Reshaping a minibinder against 3-dehydroquinate dehydratase

The binder covers a patch of bacterial 3-dehydroquinate dehydratase made of helices, loops and the edge of a strand, where hydrophobic side chains lie among charged ones. It is 94 residues long and meets this surface mainly with its fourth and fifth helices.

Target sequence: MKALVLNGPNLNMLGVREPEIYGRETYEDLVALCKKAGSDAGFDEVAVYQSNHEGDLIDQIQQALGTYDGIVINPAAYTHTSVGLLDAVKAVSLPCIEVHISAVEDREEFRQISYVRAACIKTITGEGLQGYAHALRLLADHLQHG

Starting binder: SPEAAARLSPAERRELVRLAERLMRDSGASPADGRELARLILEGEPNEPYQHIADVFFRRRREGAFASEAEFRRDLKAAMVALNRILRRFGLPV

All structures and binding changes here are computed predictions, not laboratory observations. Each variant is made from the working design, the best so far, and compared with it.

Binder Arg85, on helix 5, forms a salt bridge with target Glu109. Would you expect Arg85→Gly to loosen the modelled hold?

Prediction: No, the hold is about the same. Glycine makes no steady contact, so this bridge appears dispensable. Arg85 stays.

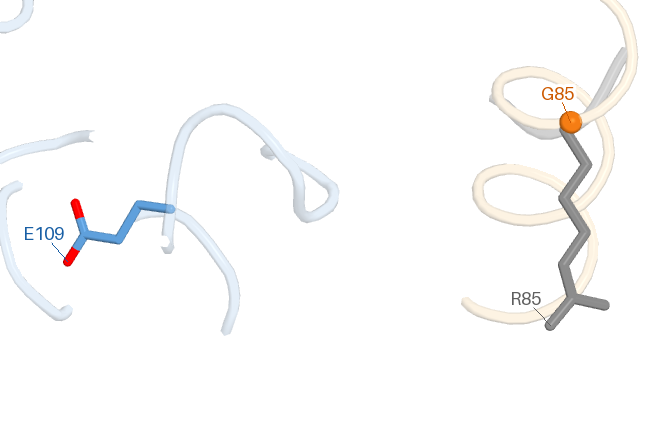
Arg85→Gly beside target Glu109, with the old side chain gray, the new one orange and target residues blue. Here and below, any dashes link polar atoms that lie close in one sampled model; the text goes by what most predictions agree on, which may be fewer bonds.

Binder Asn47, on helix 4, lies against target Arg117 and Lys122 and hydrogen-bonds to Thr123 and the Cys120 backbone. Is predicted binding impaired by Asn47→Ser?

Prediction: Yes, severely. No reliable bound arrangement emerges. Serine is probably too short to replace an amide that can both donate and accept hydrogen bonds.

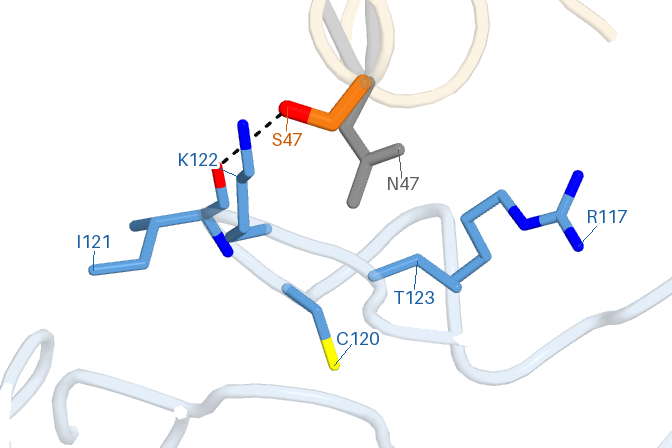
Asn47→Ser with target Arg117, Cys120, Ile121, Lys122 and Thr123.

Binder Tyr50 rests on target Arg117 and Ala118, binder Asp55 pairs with target Lys90, and binder Val81 touches target Ile113. With Tyr50→Lys, Asp55→Ala and Val81→Ala together, does the modelled binder become less sticky?

Prediction: Yes, much less sticky. The complex cannot be modelled with confidence. Losing the salt bridge or nonpolar surface could be responsible, but no single mutation can be blamed.

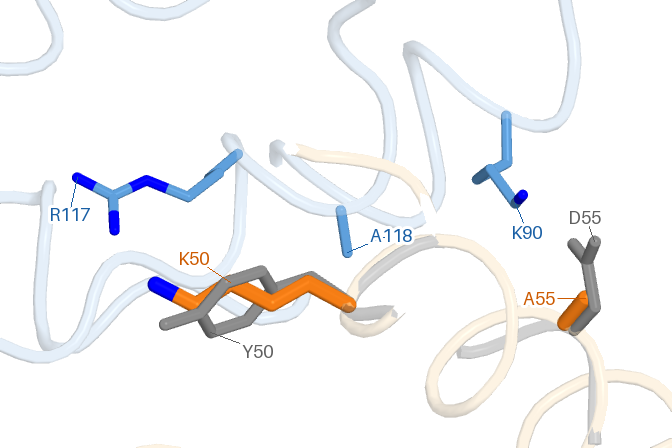
Tyr50→Lys and Asp55→Ala, overlaid on the earlier pose, with target Lys90, Arg117 and Ala118.

Binder Met80, on helix 5, packs against target Ile113. What is the computed verdict on Met80→Trp?

Prediction: Detrimental. Tryptophan reaches target Ile113, Tyr115 and Ala118, while binder Tyr50 loses touch with Ala118. The large ring may crowd the site despite its extra contacts.

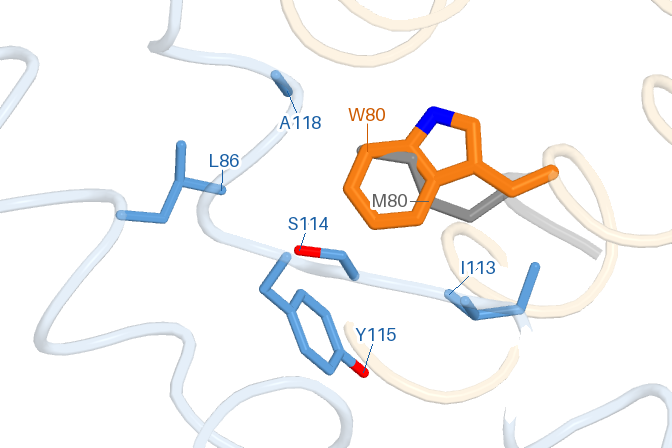
Met80→Trp with target Leu86, Ile113, Ser114, Tyr115 and Ala118.

Binder Asn47 hydrogen-bonds to target Cys120 and Thr123. Would you categorise Asn47→Pro as enhancing, reducing or neutral for predicted affinity?

Prediction: Strongly affinity-reducing. Proline only grazes target Arg117, Cys120 and Ile121, and binder Glu45 loses its salt bridge to target Lys122. The ring has no polar side-chain groups, which likely leaves this site unsatisfied.

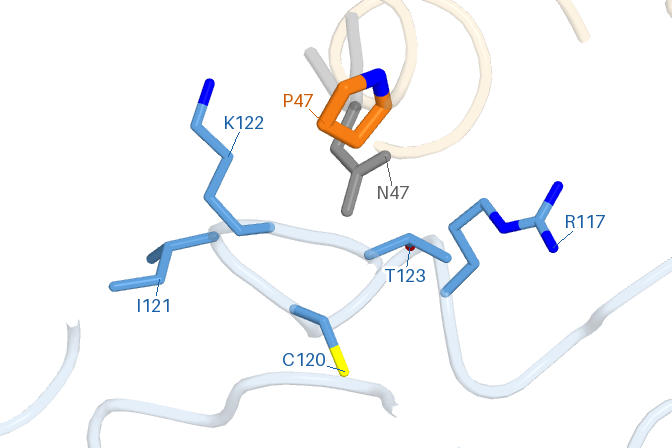
Asn47→Pro with target Arg117, Cys120, Ile121, Lys122 and Thr123.

The same asparagine fits against target Arg117 and Lys122. Does Asn47→Trp give better predicted affinity than the working design has?

Prediction: No, far poorer affinity. The binder finds no convincing placement. An indole is probably too bulky to reproduce the amide's hydrogen bonds.

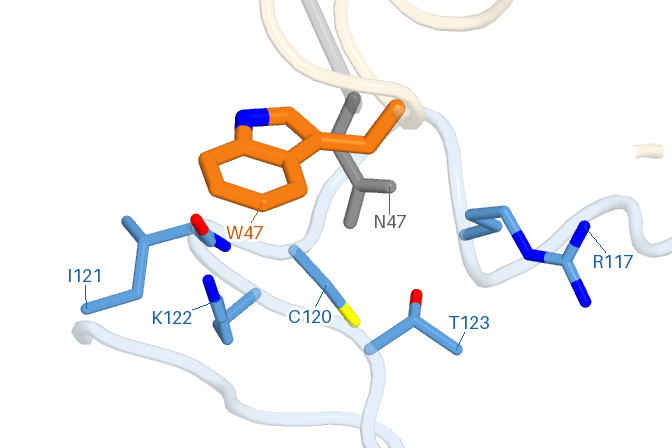
Asn47→Trp with target Arg117, Cys120, Ile121, Lys122 and Thr123.

Binder Met80 makes a nonpolar contact with target Ile113. Would you expect Met80→Lys to loosen the modelled hold?

Prediction: Yes, it loosens greatly, leaving no dependable model of the complex. Lysine resembles methionine in length, but placing its charge among hydrophobic residues is likely costly.

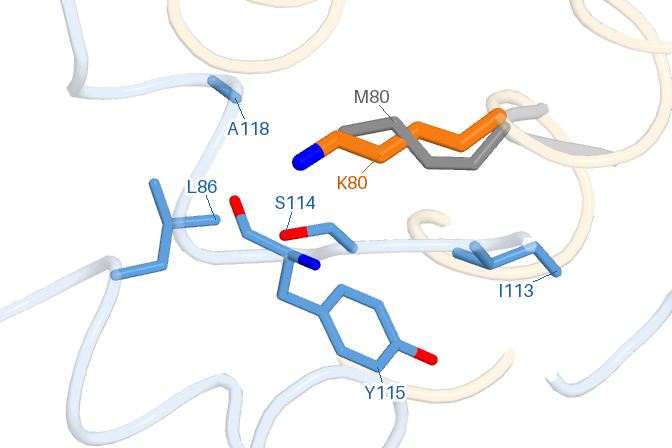
Met80→Lys, overlaid on the earlier pose, with target Leu86, Ile113, Ser114, Tyr115 and Ala118.

Binder Lys77, on helix 5, lies against target Tyr115. Is predicted binding impaired by Lys77→Ile?

Prediction: Yes, impaired. Isoleucine still touches Tyr115, so the contacts do not explain the loss. A long, flexible, cationic chain may suit the aromatic ring better.

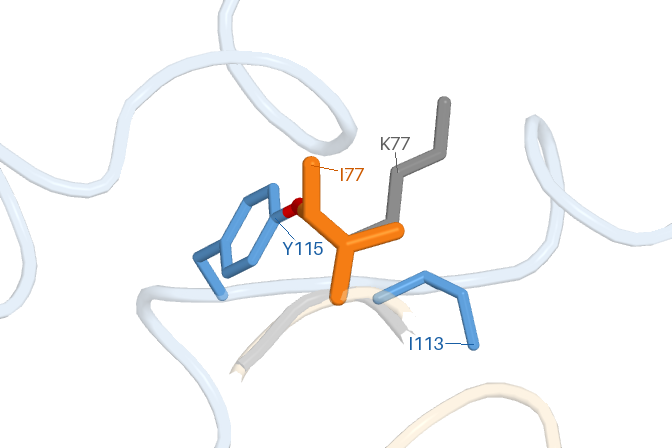
Lys77→Ile with target Ile113 and Tyr115.

Binder Gln51 touches target Ala118 and hydrogen-bonds to the Cys120 backbone. Binder Phe58 covers target Leu86, Asp87 and Lys90, and binder Lys77 meets target Tyr115. With Gln51→Leu, Phe58→His and Lys77→Ile, does the modelled binder become less sticky?

Prediction: Yes, far less sticky. Leucine touches target Ala118 and Ala119 without the hydrogen bond. Histidine keeps Leu86 and bonds to Asp87 but leaves Lys90, while isoleucine stays on Tyr115. Lys77→Ile alone costs less, so one or both helix 4 mutations probably add to the damage.

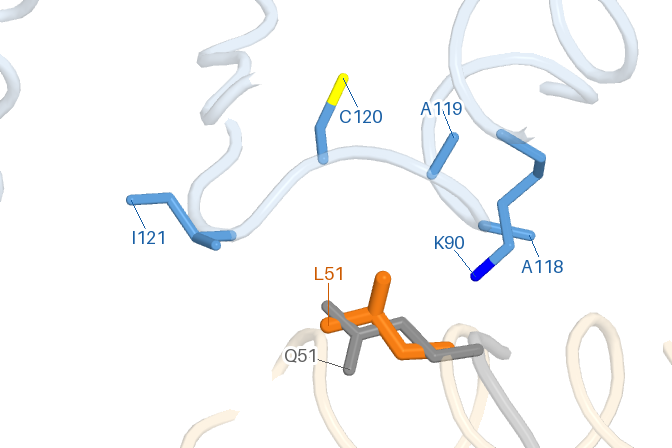
Gln51→Leu with target Lys90, Ala118, Ala119, Cys120 and Ile121.

Binder Glu45, in a loop, forms a salt bridge with target Lys122. What is the computed verdict on Glu45→Asp?

Prediction: Neutral. The shorter acid hardly reaches Lys122, suggesting that a close ion pair is optional, though small packing gains along helix 5 may compensate. The working design is still the starting binder.

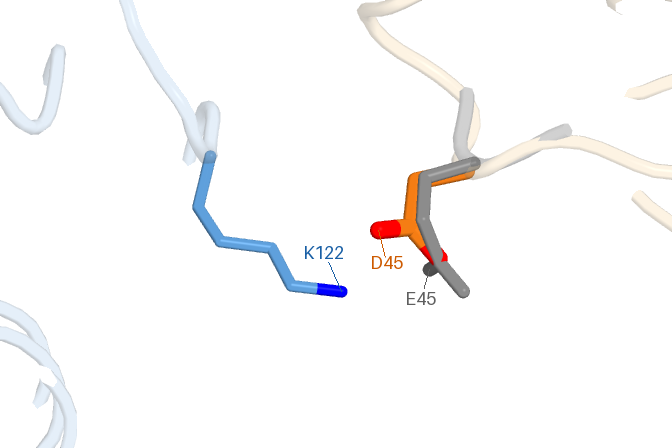
Glu45→Asp beside target Lys122.

Binder Met80 rests on target Ile113. Would you categorise Met80→Leu as enhancing, reducing or neutral for predicted affinity?

Prediction: Affinity-enhancing. Leucine packs against target Tyr115, although binder Gln51 loses contact with target Ala118, and binder Val81 with target Ile113. A compact, less flexible hydrophobe plausibly fits where bulk and charge do not. Leu80 joins the working design.

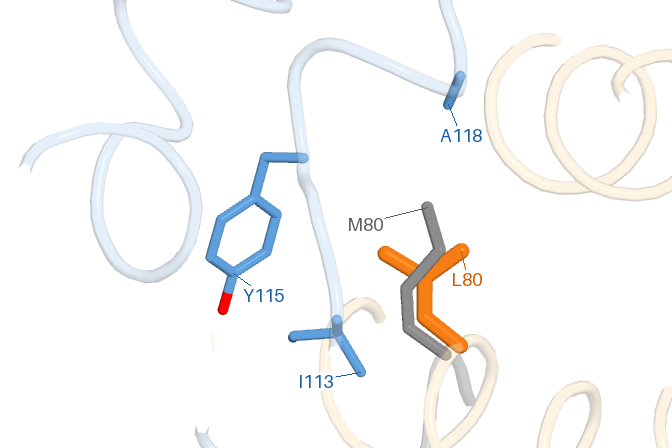
Met80→Leu with target Ile113, Tyr115 and Ala118.

Binder Gln51 now contributes a hydrogen bond to the target's Cys120 backbone. Does Gln51→Arg give better predicted affinity than the working design has?

Prediction: Yes, better affinity. Arginine gives up that bond but lies against target Ala118 and Ile121. Binder Ala54 also reaches Ala118, and binder Val81 meets target Phe110 and Arg111. The long side chain may help the binder seat more closely. Arg51 is carried forward.

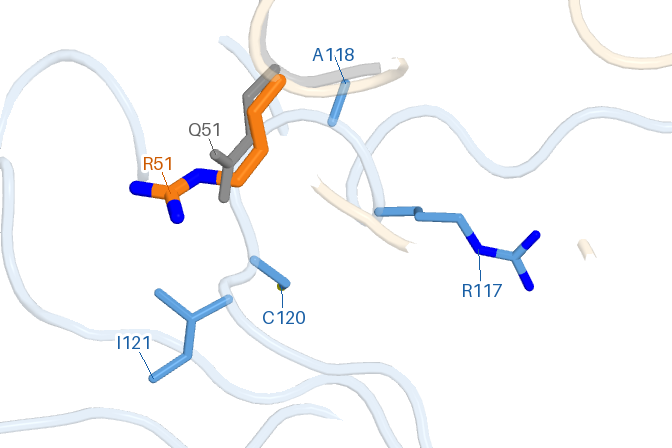
Gln51→Arg with target Arg117, Ala118, Cys120 and Ile121.

On binder helix 5, Glu69 sits near the like-charged target Asp87, Arg73 touches target Val83, and Asn84 rests on target Phe110 and bonds to its backbone. Would you expect Glu69→Tyr, Arg73→Glu and Asn84→His together to loosen the modelled hold?

Prediction: No, they tighten it. Tyrosine hydrogen-bonds to target Asp87, glutamate keeps the Val83 contact, and histidine bonds to Gln112 while packing against it and Ile113. Binder Lys77 gains a bond to the target's Thr81 backbone, and binder Asn47 one to target Arg117. Relieving charge repulsion is a plausible benefit, but the credit belongs to the set. All three enter the working design.

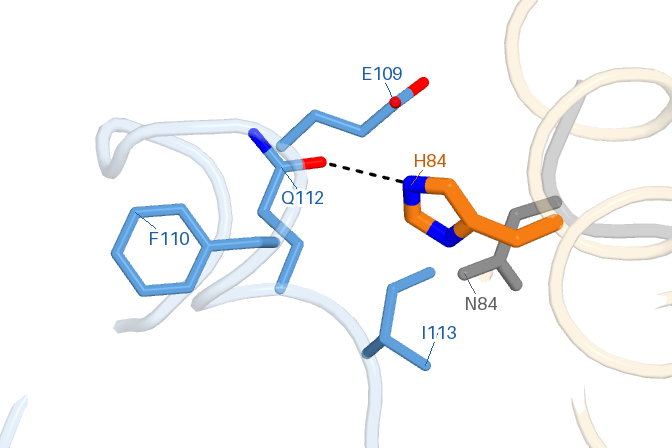
Asn84→His with target Glu109, Phe110, Gln112 and Ile113.

Binder Tyr50 still lies on target Arg117 and Ala118. Is predicted binding impaired by Tyr50→Lys alone?

Prediction: No, it is preserved. Lysine touches both residues, presumably through its hydrocarbon stem. This points toward Asp55→Ala or Val81→Ala in the earlier triple variant, though the surrounding design has since changed. Tyr50 stays.

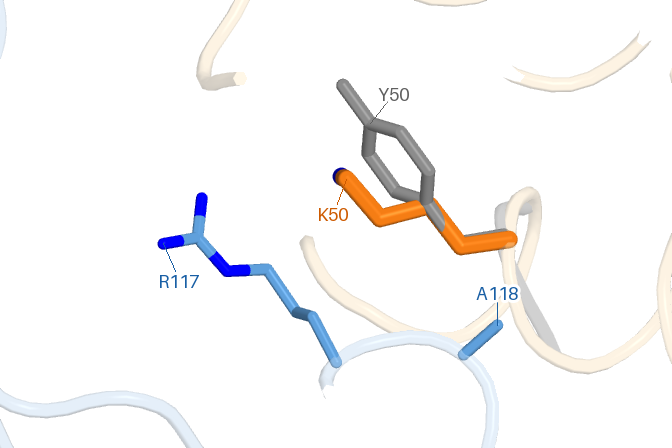
Tyr50→Lys with target Arg117 and Ala118.

Binder Asn47 now bonds to target Arg117, Thr123 and the Cys120 backbone. With Asn47→Glu, does the modelled binder become less sticky?

Prediction: Yes, less sticky. Glutamate touches target Ile121 and Lys122 and bonds to the Thr123 backbone, but loses Arg117 and Cys120. Nearby positive charges apparently cannot make up for a longer side chain that only accepts hydrogen bonds.

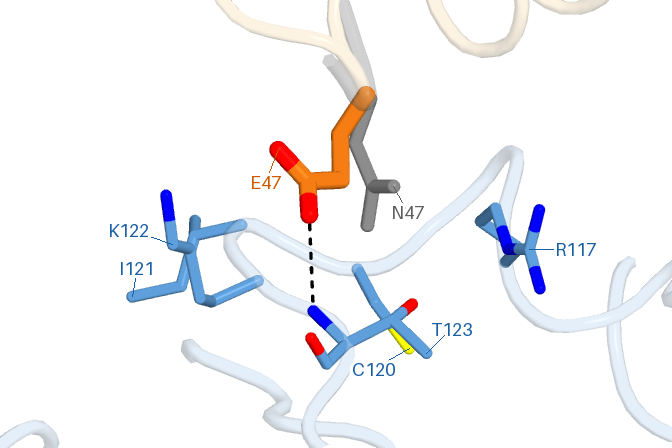
Asn47→Glu with target Arg117, Cys120, Ile121, Lys122 and Thr123.

Binder Pro46, in the loop before helix 4, just brushes target Arg117. What is the computed verdict on Pro46→Ala?

Prediction: Neutral. Alanine has no lasting contact, and binder Arg88 gains bonds to target Gln112 and the Glu105 backbone without clear benefit. Position 46 seems peripheral, and proline stays.

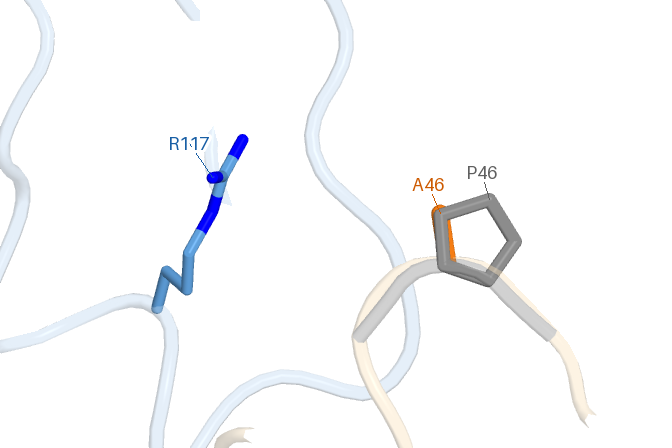
Pro46→Ala beside target Arg117.

Binder Glu45 pairs with target Lys122, binder Glu73 touches target Val83, and binder Val81 touches target Ile113. Would you categorise Glu45→Arg, Glu73→His and Val81→Thr together as enhancing, reducing or neutral for predicted affinity?

Prediction: Strongly affinity-reducing. Arginine makes no steady contact, histidine keeps target Val83 and bonds to Asp87, and threonine stays on Ile113. A positive charge near Lys122 or a hydroxyl against Ile113 could be costly, but the effects cannot be separated. The variant is dropped.

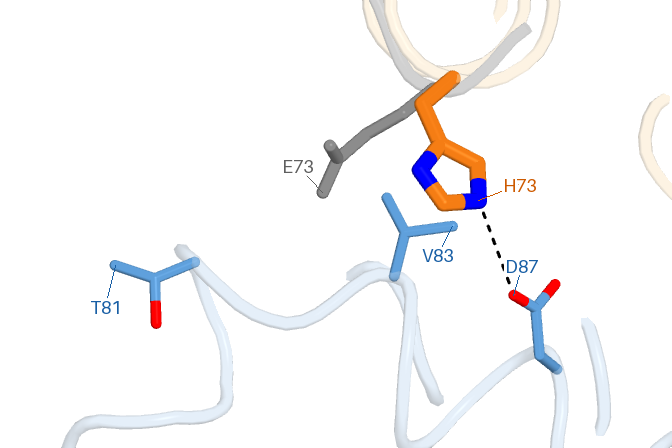
Glu73→His with target Thr81, Val83 and Asp87.

Binder His84 bonds to target Gln112 and packs against it and Ile113. Does His84→Leu give better predicted affinity than the working design has?

Prediction: No, about equal affinity. Leucine touches target Glu109, Gln112 and Ile113, while binder Arg88 picks up a bond to Gln112. Histidine's own hydrogen bond therefore looks replaceable. His84 stays.

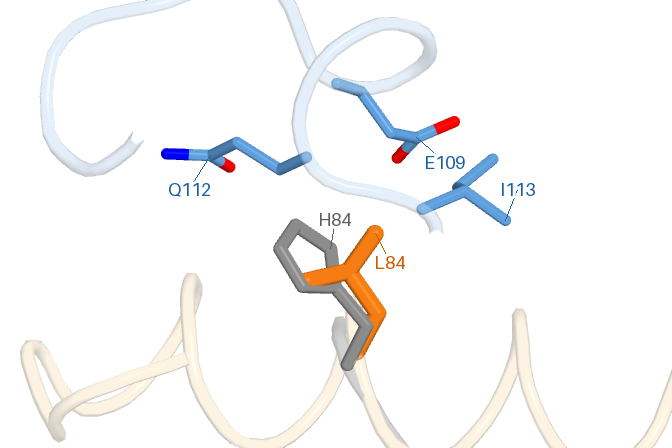
His84→Leu with target Glu109, Gln112 and Ile113.

Binder Asn47 links target Arg117, Cys120 and Thr123 through hydrogen bonds. Would you expect Asn47→Arg to loosen the modelled hold?

Prediction: Yes, it loosens greatly. Arginine engages only target Ile121, packing against it and bonding to its backbone. Binder Tyr50 loses target Arg117, and binder Arg51 and Ala54 lose target Ala118, suggesting that the long cation pushes helix 4 away.

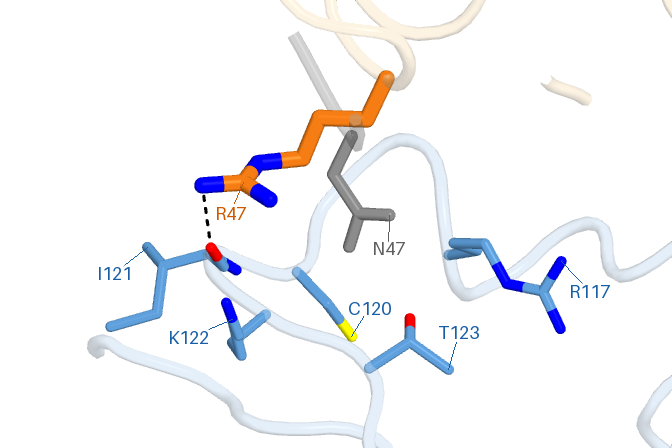
Asn47→Arg with target Arg117, Cys120, Ile121, Lys122 and Thr123.

The best design overall carries Gln51→Arg, Glu69→Tyr, Arg73→Glu, Met80→Leu and Asn84→His. It is predicted to bind far better than the starting binder, with a confidently modelled interface.

Final binder: SPEAAARLSPAERRELVRLAERLMRDSGASPADGRELARLILEGEPNEPYRHIADVFFRRRREGAFASYAEFERDLKAALVALHRILRRFGLPV

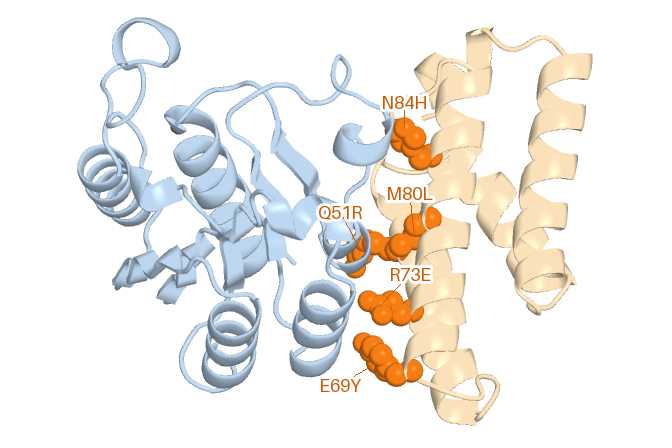
The final complex, target pale blue and binder pale orange, with side chains that differ from the start as orange spheres.

The predictions favor, above all, asparagine at binder position 47, where its small amide bonds to target Arg117, Thr123 and the Cys120 backbone. Serine, proline, tryptophan, glutamate and arginine all fare worse. They also favor a medium-sized hydrophobe at binder position 80, with leucine against target Tyr115 and Ala118, and disfavor a bulky ring or positive charge there. Arginine is preferred to glutamine at binder position 51, over target Ala118, and lysine to isoleucine at 77, beside target Tyr115.

Binder Tyr69, Glu73 and His84 are favored as a group, which replaces an acid near target Asp87 with a hydrogen-bond donor. Binder Asp55 against target Lys90, Phe58 over target Leu86 and Val81 on target Ile113 are prudent to keep, although they are changed only in combinations. Binder positions 46, 50, 84 and 85 tolerate the single replacements tried. Position 45 accepts either acid, while a positive charge there remains suspect. Throughout, the predictions favor side chains matched to their site in size and polarity over those that simply touch more of the target.